# Designing a nanobody against a RidA family protein

The target was a RidA family protein from Gammaproteobacteria.

Target sequence: MFIKLVRNLVLLSSTLLFCSISTADSKIERKMYNPWEAEIGYSQVVIAGNNVYLSGIASDKATLEEQVREIYTLIQNTLKDNNLGMESIVKQVIYTTDIEAFKKLGKVRKEKFREGQYPSSTLVEVQRLYSPNHLVEIEVVAFKELTYQGINLVID

Starting nanobody, numbered sequentially along the chain: QVQLVESGGGLVQAGGSLRLSCAASRSVFSISTMGWYRQAPGKQRELVADITDGGSTNYADSVKGRFTIARDNAKNTAYLQMNSLKPEDTAVYYCNAKVSGYPNGELWGQGTQVTVSS

Predicted structure:
């Protein structure tokens, strides 16, 4: 954004290059995936500038381990639908009804992340989640990085 | 938004077969249970068959041994093979899907007419 503007202050070559620099979009975009989101009053994804907020995701799988795996797969799929990968997650909050059982799933919670790309994280125990069979719910915030190195002039 | 896309209905003579398909249009969420309900004129909608994402099946007594439900989890698609069809199987067949992690998250297809002539 500002970095690309500074490059466009180069005197010569007319203004042609500044058109490719981009405009930061400060508008809020809301995406709903399921009909009940409007009925209840929430959006599964909210994009505000470079920040991408995902509403909490839960699972109806039988075990905590299966729920955690499914939830991270669903988060990954939702991010992919927005042209993002798991590396874009900067914050997660993990709500569980059994924190001691969750602590034993260190390998499972890391499966979709690379070393050096773990998000900021909060893990808390709650008395109850939305449905009785939900043992864990995870919400994330992702960040859209702009490519501004001279290698790629197209913003993805 | 997610939609269920149904296909495979039609007119068939008694003793014949039909195969219904139902696919969820988006893959960003998990479907825990898929199945079919049917409604004949003047009757209540009734369960025909369902299948969980783990492969557990449930059938109405009136169709056991004649109908088989199967599922492709990668495509979020269920299939109902209907064999030895009888005139009393004539109904509108509605695909149903329950979205995992969403307590009131049921999806319904628009319905597919199945007509079994005698």
């Amino acid at each position: 954004m500002f970095i690309k503007l500074v490059r466009n202050l180069v005197l010569l070559s007319s203004t042609l290059l500044f058109c490719s620099i981009s405009t930061a979009d400060s508008k809020i975009e809301r995406k709903m995936y399921n009909p009940w989101e409007a009925e209840i009053g929430y959006s599964q994804v909210v994009i505000a500038g470079n920040n991408v907020y995902l509403s909490g995701i839960a699972s109806d799988k039988a075990t905590l381990e299966e729920q955690v795996r499914e939830i991270y797969t669903l988060i990954q799929n939702t991010l992919k639908d927005n042209n993002l990968g798991m590396e874009s997650i900067v914050k997660q909050v993990i709500y569980t009804t059994d924190i001691e059982a969750f602590k034993k799933l260190g390998k499972v919670r890391k499966e979709k992340f690379r070393e050096g790309q773990y998000p900021s994280s909060t893990l808390v125990e709650v008395q109850r989640l939305y449905s009785p069979n939900h043992l864990v719910e995870i919400e994330v915030v992702a960040f859209k990085e702009l490519t501004y190195q001279g290698i790629n002039l197209v913003i993805d | 938004q997610v939609q269920l896309v149904e296909s495979g209905g039609g007119l068939v003579q008694a003793g014949g077969s039909l195969r219904l398909s139902c696919a969820a249009s988006r893959s960003v969420f998990s479907i825990s249970t898929m199945g079919w309900y049917r409604q004949a004129p003047g009757k209540q909608r009734e369960l025909v068959a369902d299948i969980t994402d783990g492969g557990s099946t449930n059938y109405a007594d009136s169709v056991k041994g004649r109908f088989t439900i199967a599922r492709d989890n990668a495509k979020n698609t269920a299939y109902l093979q209907m064999n030895s069809l009888k005139p009393e199987d004539t109904a509108v067949y509605y695909c149903n899907a329950k979205v995992s992690g969403y307590p009131n998250g049921e999806l319904w297809g628009q319905g597919t007419q199945v007509t079994v002539s005698s």

All structures and binding effects here were computed, and none was tested by experiment.

## CDR2 and CDR3 near target Lys61, Trp36 and Tyr130

The first candidate carried the swaps Asp53→Trp/Val99→Asp/Leu107→Tyr. In CDR2, Asp53 had formed a salt bridge with target Lys61 while lying near the like-charged Glu70. In CDR3, Val99 had rested against target Trp36, and Leu107 against target Pro35 and Trp36. Introduced into the starting design, the swaps produced a large loss in predicted binding. No reliable pose emerged. Losing a salt bridge or putting a charge against an aromatic ring could each have contributed.

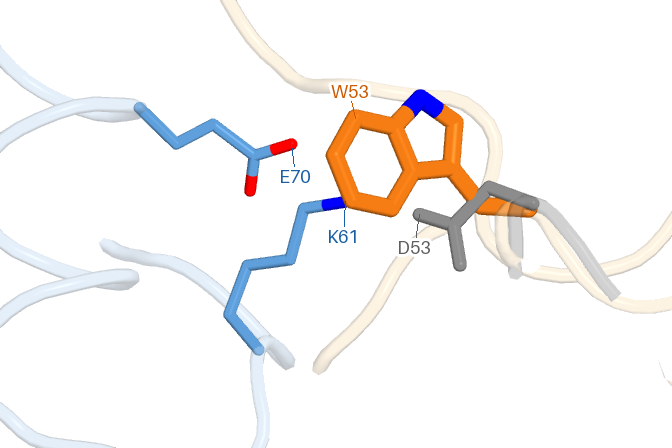
Asp53→Trp near target Lys61 and Glu70, with the candidate laid onto the earlier pose (old side chain gray, new one orange, target residues blue). These views use one predicted model apiece and draw its polar contacts as dashes; only those that persist from model to model count as bonds in the text.

The swap Asn104→Asp changed a CDR3 residue that had only grazed target Trp36 and Tyr130. This binder was predicted to outbind the starting design and became the parent, the design on which further swaps were made. Asp104 formed a hydrogen bond with target Tyr130, plausibly because a carboxylate is a stronger acceptor than an amide.

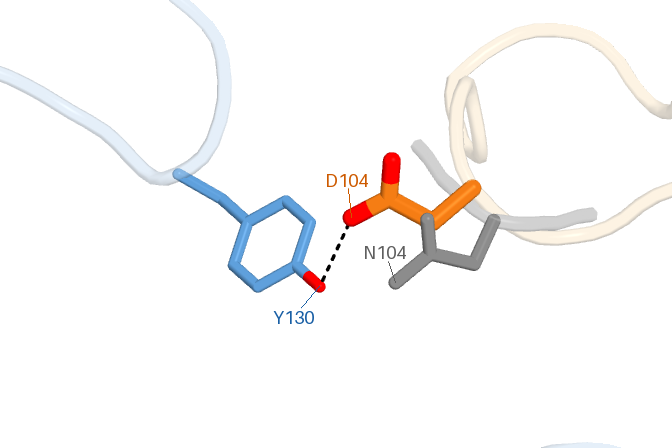
Asn104→Asp beside target Tyr130.

Asp53→Trp was then tried alone, removing the partner of target Lys61. It yielded a much looser predicted binder, with no dependable placement on the target. The salt bridge probably outweighed any repulsion from target Glu70, although the bulk of tryptophan may also have mattered.

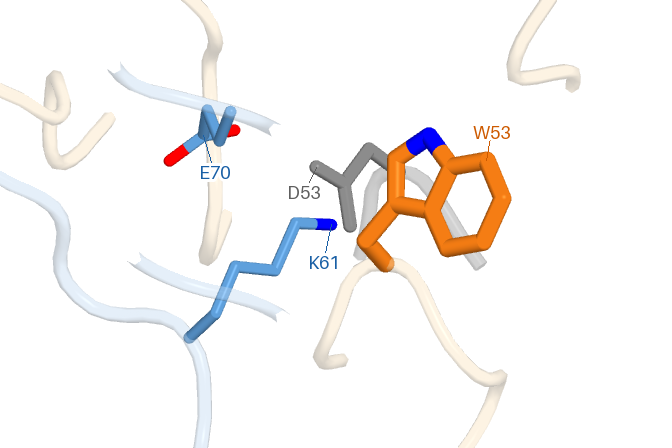
Asp53→Trp with target Lys61 and Glu70.

## CDR1 along the target helix, with CDR3 alongside

Ser27→Val replaced a CDR1 serine that had no lasting contact with the target. In the parent, it produced a large loss in computed binding. The pose became uncertain, so contacts could not explain the result. A β-branched residue may have suited the loop's shape poorly.

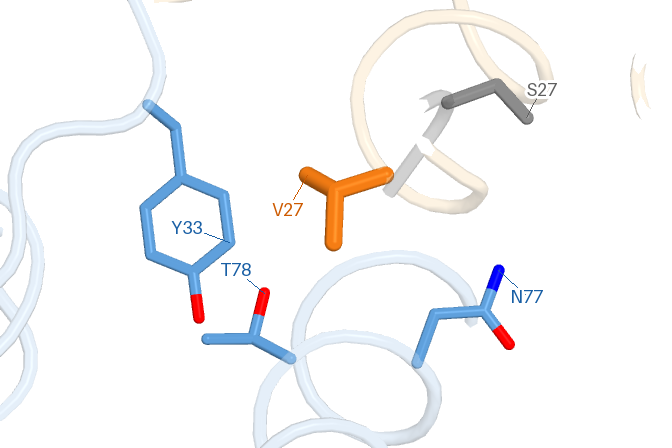
Ser27→Val near target Tyr33, Asn77 and Thr78.

The next candidate combined Phe29→Lys/Ser30→Arg/Val99→Pro. Phe29 had lain against target Tyr33 and Gln44, Ser30 had brushed Glu70 and Leu74 on the target helix, and Val99 had met target Trp36. This binder was predicted to underperform the parent by a wide margin and had no convincing pose. Long cationic side chains in CDR1 or a backbone-constraining proline in CDR3 could have been responsible.

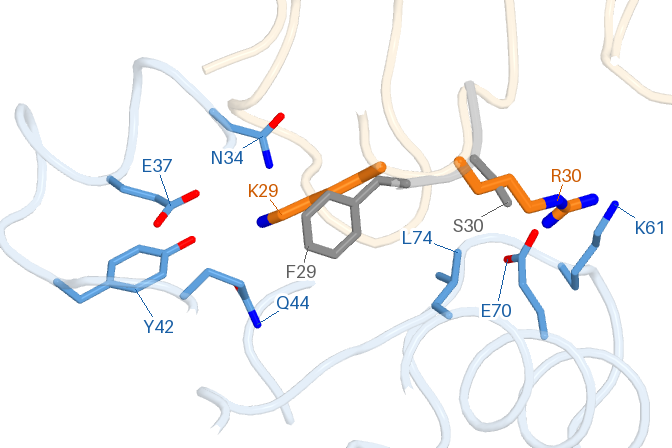
Phe29→Lys/Ser30→Arg laid onto the earlier pose, near target residues including Gln44, Glu70 and Leu74.

Arg26→Lys/Phe29→Val/Tyr102→Ser also altered both loops. In the parent, Arg26 had no persistent partner, Phe29 lay against target Tyr33 and Gln44, and Tyr102 touched target Trp36 and hydrogen-bonded to Gln44. The swaps yielded a tighter predicted binder and were all carried forward.

The nanobody settled into a shifted pose. Lys26 packed against target Tyr33 and Asp81 and formed a salt bridge with the latter, while Val29 only skimmed target Asn34 and Leu74. Ser102 touched target Tyr130, hydrogen-bonded to target Glu137 and made a backbone hydrogen bond with target Tyr42. Elsewhere, binder Ser27 gained a backbone hydrogen bond to target Asn77, and binder Ser100 lost its hydrogen bonds to target Asp60 and Glu70. Trimming the aromatic side chains may have allowed a better seating, but no single swap could be credited from this candidate.

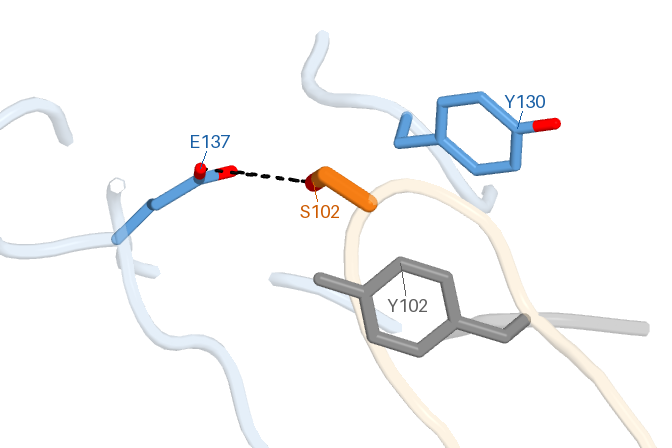
Tyr102→Ser with target Tyr130 and Glu137, the old binder laid onto the new pose.

Next came Lys26→Arg/Ser30→Ile/Asp104→Glu. Lys26 had engaged target Tyr33 and Asp81, while Ser30 and Asp104 had hydrogen-bonded to target Glu70 and Ser131, respectively. Together the swaps produced a large loss in modelled binding. Arg26 kept the salt bridge, Ile30 lay against target Glu70, Thr73 and Leu74, and Glu104 scarcely reached target Ser131. The backbone bond from binder Ser27 to target Asn77 also disappeared. The added nonpolar contact apparently did not repay the lost hydrogen bonds.

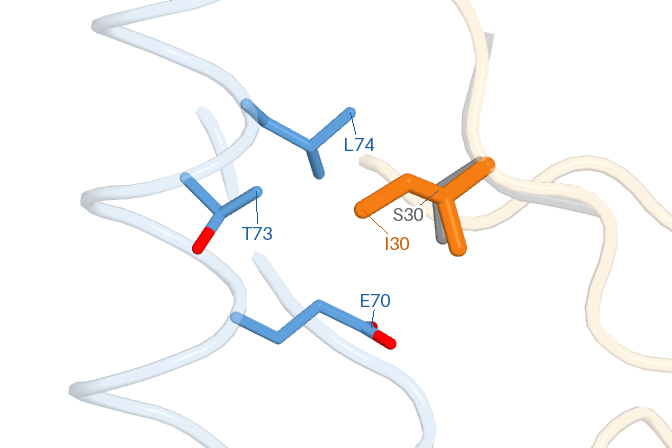
Ser30→Ile with target Glu70, Thr73 and Leu74, the old binder laid onto the new pose.

Ser27→Val was tried on this parent too, where the serine made its backbone bond to target Asn77. The binder was predicted to fall far short of the parent. Val27 made only glancing contact with target Leu74 and Asn77, and its neighbors Lys26 and Val28 came away from target Tyr33 and Asn77, respectively. As before, a branched side chain may have distorted CDR1.

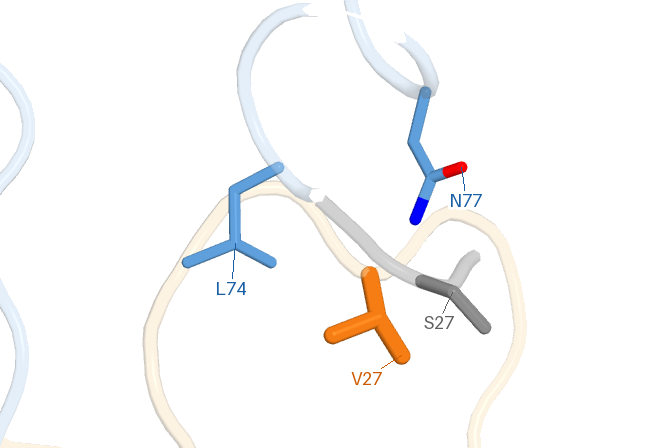
Ser27→Val beside target Leu74 and Asn77.

Lys26→Arg, applied alone, replaced the lysine lying against target Tyr33 and Asp81. It yielded a looser predicted binder. Arginine preserved the salt bridge to Asp81 but no longer packed against either residue. Charge alone therefore seemed insufficient, and the slimmer tip of lysine probably fitted better than a broad guanidinium group.

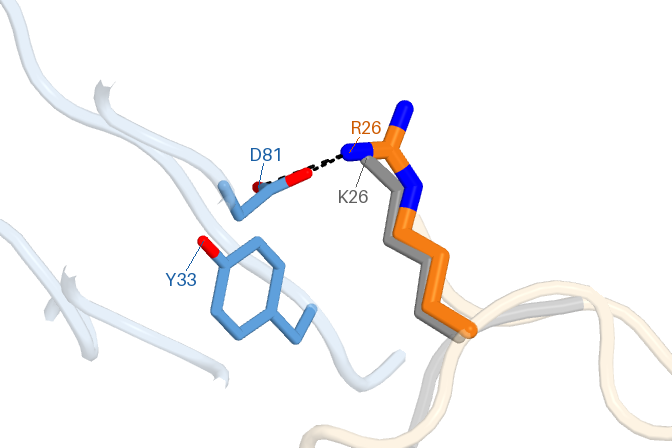
Lys26→Arg with target Tyr33 and Asp81.

## Around target Asp60, Glu70 and Trp36

Ser100→His changed a CDR3 residue that had touched target Asp60 and hydrogen-bonded to target His134. Introduced into the parent, it produced a loss in predicted binding. His100 stayed against Asp60 but made no bond to His134. The ring likely could not put a polar atom where the short hydroxyl had been.

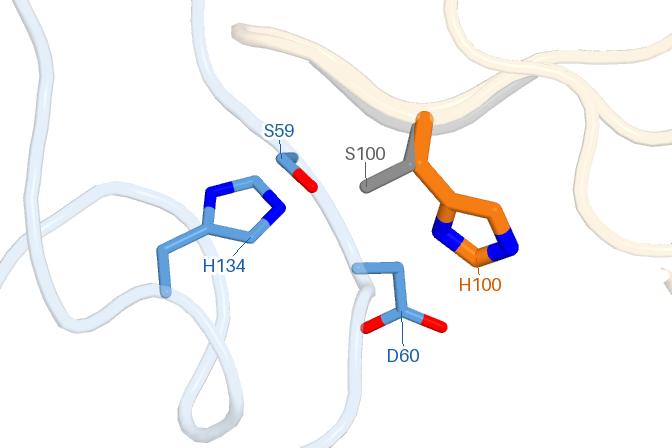
Ser100→His among target Ser59, Asp60 and His134.

Ser30→Asn lengthened the CDR1 side chain that had hydrogen-bonded to target Glu70. This binder underperformed the parent in the predictions. Asn30 touched Glu70 without bonding to it, and binder Ser100 and Asp104 lost their hydrogen bonds to target His134 and Ser131. Even a modest increase in size here seemed to disturb CDR3.

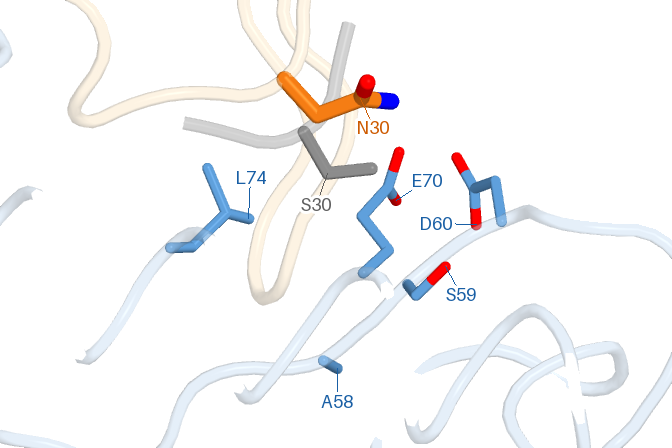
Ser30→Asn near target residues including Asp60, Glu70 and Leu74.

Val99→Leu enlarged the CDR3 residue resting on target Trp36. It yielded a much looser binder in the model. Leu99 reached target Pro35 as well as Trp36, but the pose moved. Although binder Gly101 gained a backbone bond to target Asp60, binder Gln1 and Lys26 left target Tyr33, and Ser100 lost its bond to target His134. The longer side chain may have acted as a wedge.

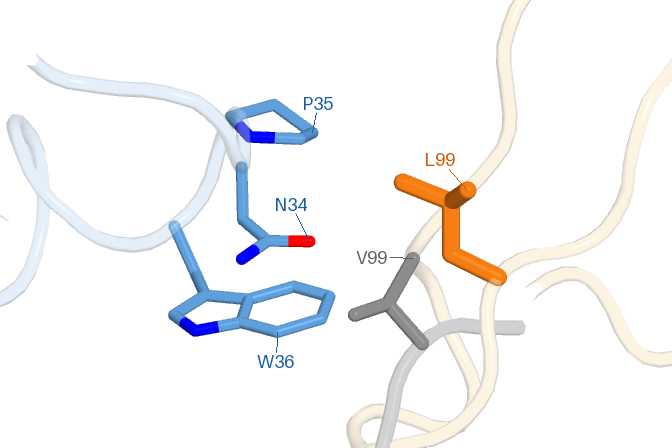
Val99→Leu against target Asn34, Pro35 and Trp36.

## The margins of CDR1 and CDR2

Ile31→Phe altered a CDR1 position with no stable target contact. It produced a gain in predicted binding, and this candidate became the parent. Phe31 had no stable contact either, so any effect was presumably indirect, perhaps through the packing of the loop. Binder Val28 moved from target Asn77 to Asp81, and Ser30 settled against target Glu70. Binder Ser100 exchanged its packing against target Asp60 and its bond to His134 for a hydrogen bond to the Asp60 backbone.

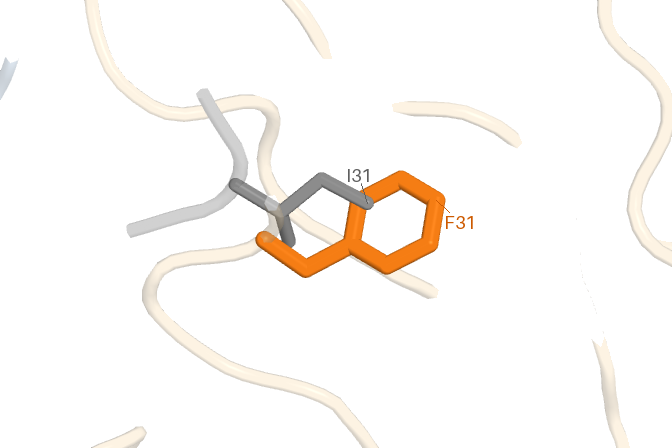
Ile31→Phe, with no target residue close enough to draw.

Ser56→Arg placed a positive charge at a CDR2 position that had no regular partner on the target. The binder was predicted to roughly match the parent, and the swap was not kept. Arg56 found no partner either, which probably explained the indifference.

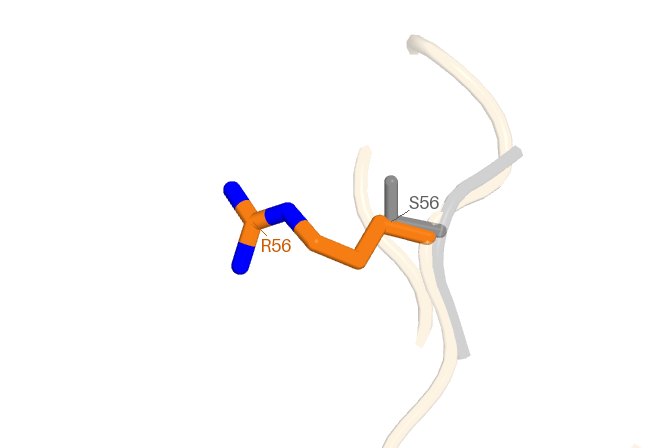
Ser56→Arg, with no target residue near enough to show.

## CDR3 and CDR1 at the contact surface

Gly101→Arg added a long side chain where CDR3 had made a backbone hydrogen bond to target Asp60. It yielded a far looser predicted binder. That bond was gone, and Arg101 only brushed target Asn34, Gln44, Ile57, Ala58 and His134. Binder Ser100, Ser102 and Pro103 also lost contacts with target Asp60, Trp36 and His134, respectively. The loop probably depended on glycine's small size or backbone freedom.

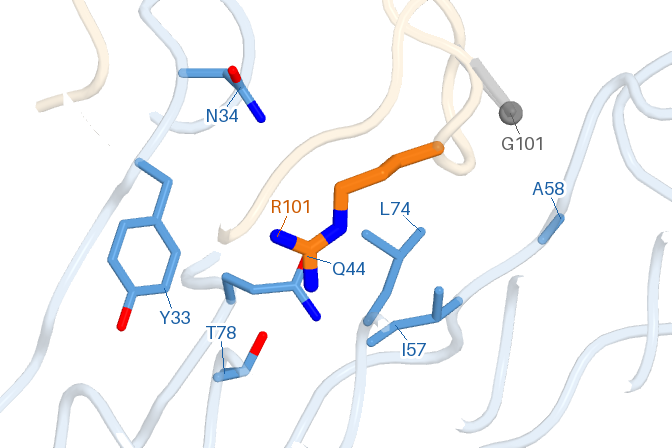
Gly101→Arg among target residues including Asn34, Gln44, Ile57 and Ala58.

Val28→Pro replaced a CDR1 residue nestled against target Tyr33, Thr78 and Asp81. It produced a large loss in computed binding. Pro28 touched target Tyr33, Asn77 and Thr78, but binder Lys26 lost its salt bridge, Ser27 its backbone bond and Ser30 its packing against target Glu70. Proline's ring likely forced the loop out of register with the helix.

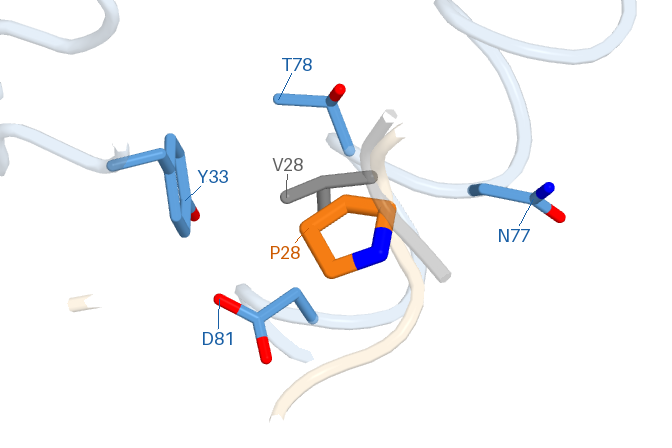
Val28→Pro with target Tyr33, Asn77, Thr78 and Asp81.

Another candidate carried Ser30→Thr/Asp104→Arg/Leu107→Ile. Ser30 had rested against target Glu70 and Leu107 against target Pro35 and Trp36, while Asp104 no longer had a consistent partner. This binder was predicted to underperform the parent. Thr30 hydrogen-bonded to target Glu70 and touched Leu74, Arg104 remained unpaired, and Ile107 kept only target Trp36. Binder Pro103 left target His134 and met Trp36 and Ile40. The CDR3 rearrangement may have outweighed the new hydrogen bond, though the swaps were not tested separately.

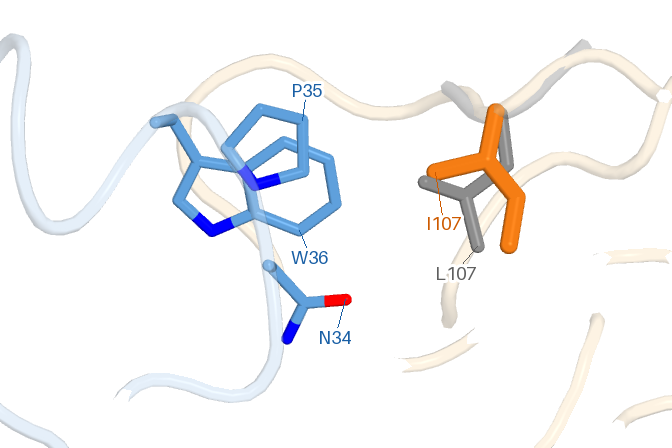
Leu107→Ile beside target Asn34, Pro35 and Trp36.

## The whole interface

The best design carried Arg26→Lys/Phe29→Val/Ile31→Phe/Tyr102→Ser/Asn104→Asp. It had a confidently modelled interface and was predicted to bind far better than the starting nanobody.

Its sequence: QVQLVESGGGLVQAGGSLRLSCAASKSVVSFSTMGWYRQAPGKQRELVADITDGGSTNYADSVKGRFTIARDNAKNTAYLQMNSLKPEDTAVYYCNAKVSGSPDGELWGQGTQVTVSS

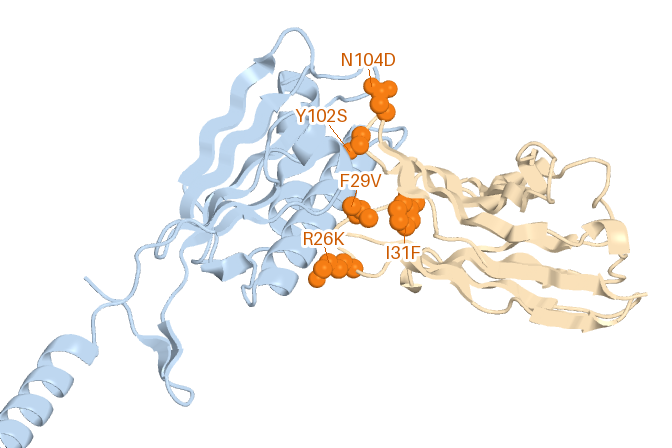
The final complex, with the target pale blue, the binder pale orange and side chains that differ from the start as orange spheres.

Around target Tyr33 and the helix from Glu70 to Asp81, the predictions favored a closely fitted CDR1, supported by binder Gln1 and Val2 on Tyr33. They preferred lysine at binder position 26 for target Asp81, small serines at 27 and 30, and valine over proline at 28. Phe31 appeared to help indirectly, while Val29 and Ser102 were favored only as part of a combination. In CDR2, the preference was to keep acidic Asp53 opposite target Lys61.

In CDR3, the predictions favored compact, nonpolar Val99 on target Trp36, with Leu107 beside it, small Ser100 and Gly101 at target Asp60, and Pro103 retained against target Tyr130 and His134. Binder Asp104 helped when introduced, although its hydrogen bond did not persist. The changes to avoid were tryptophan at binder position 53, proline at 28, and extra bulk at 27, 30 and 99 to 101, where a new local contact often came at the expense of others across the interface.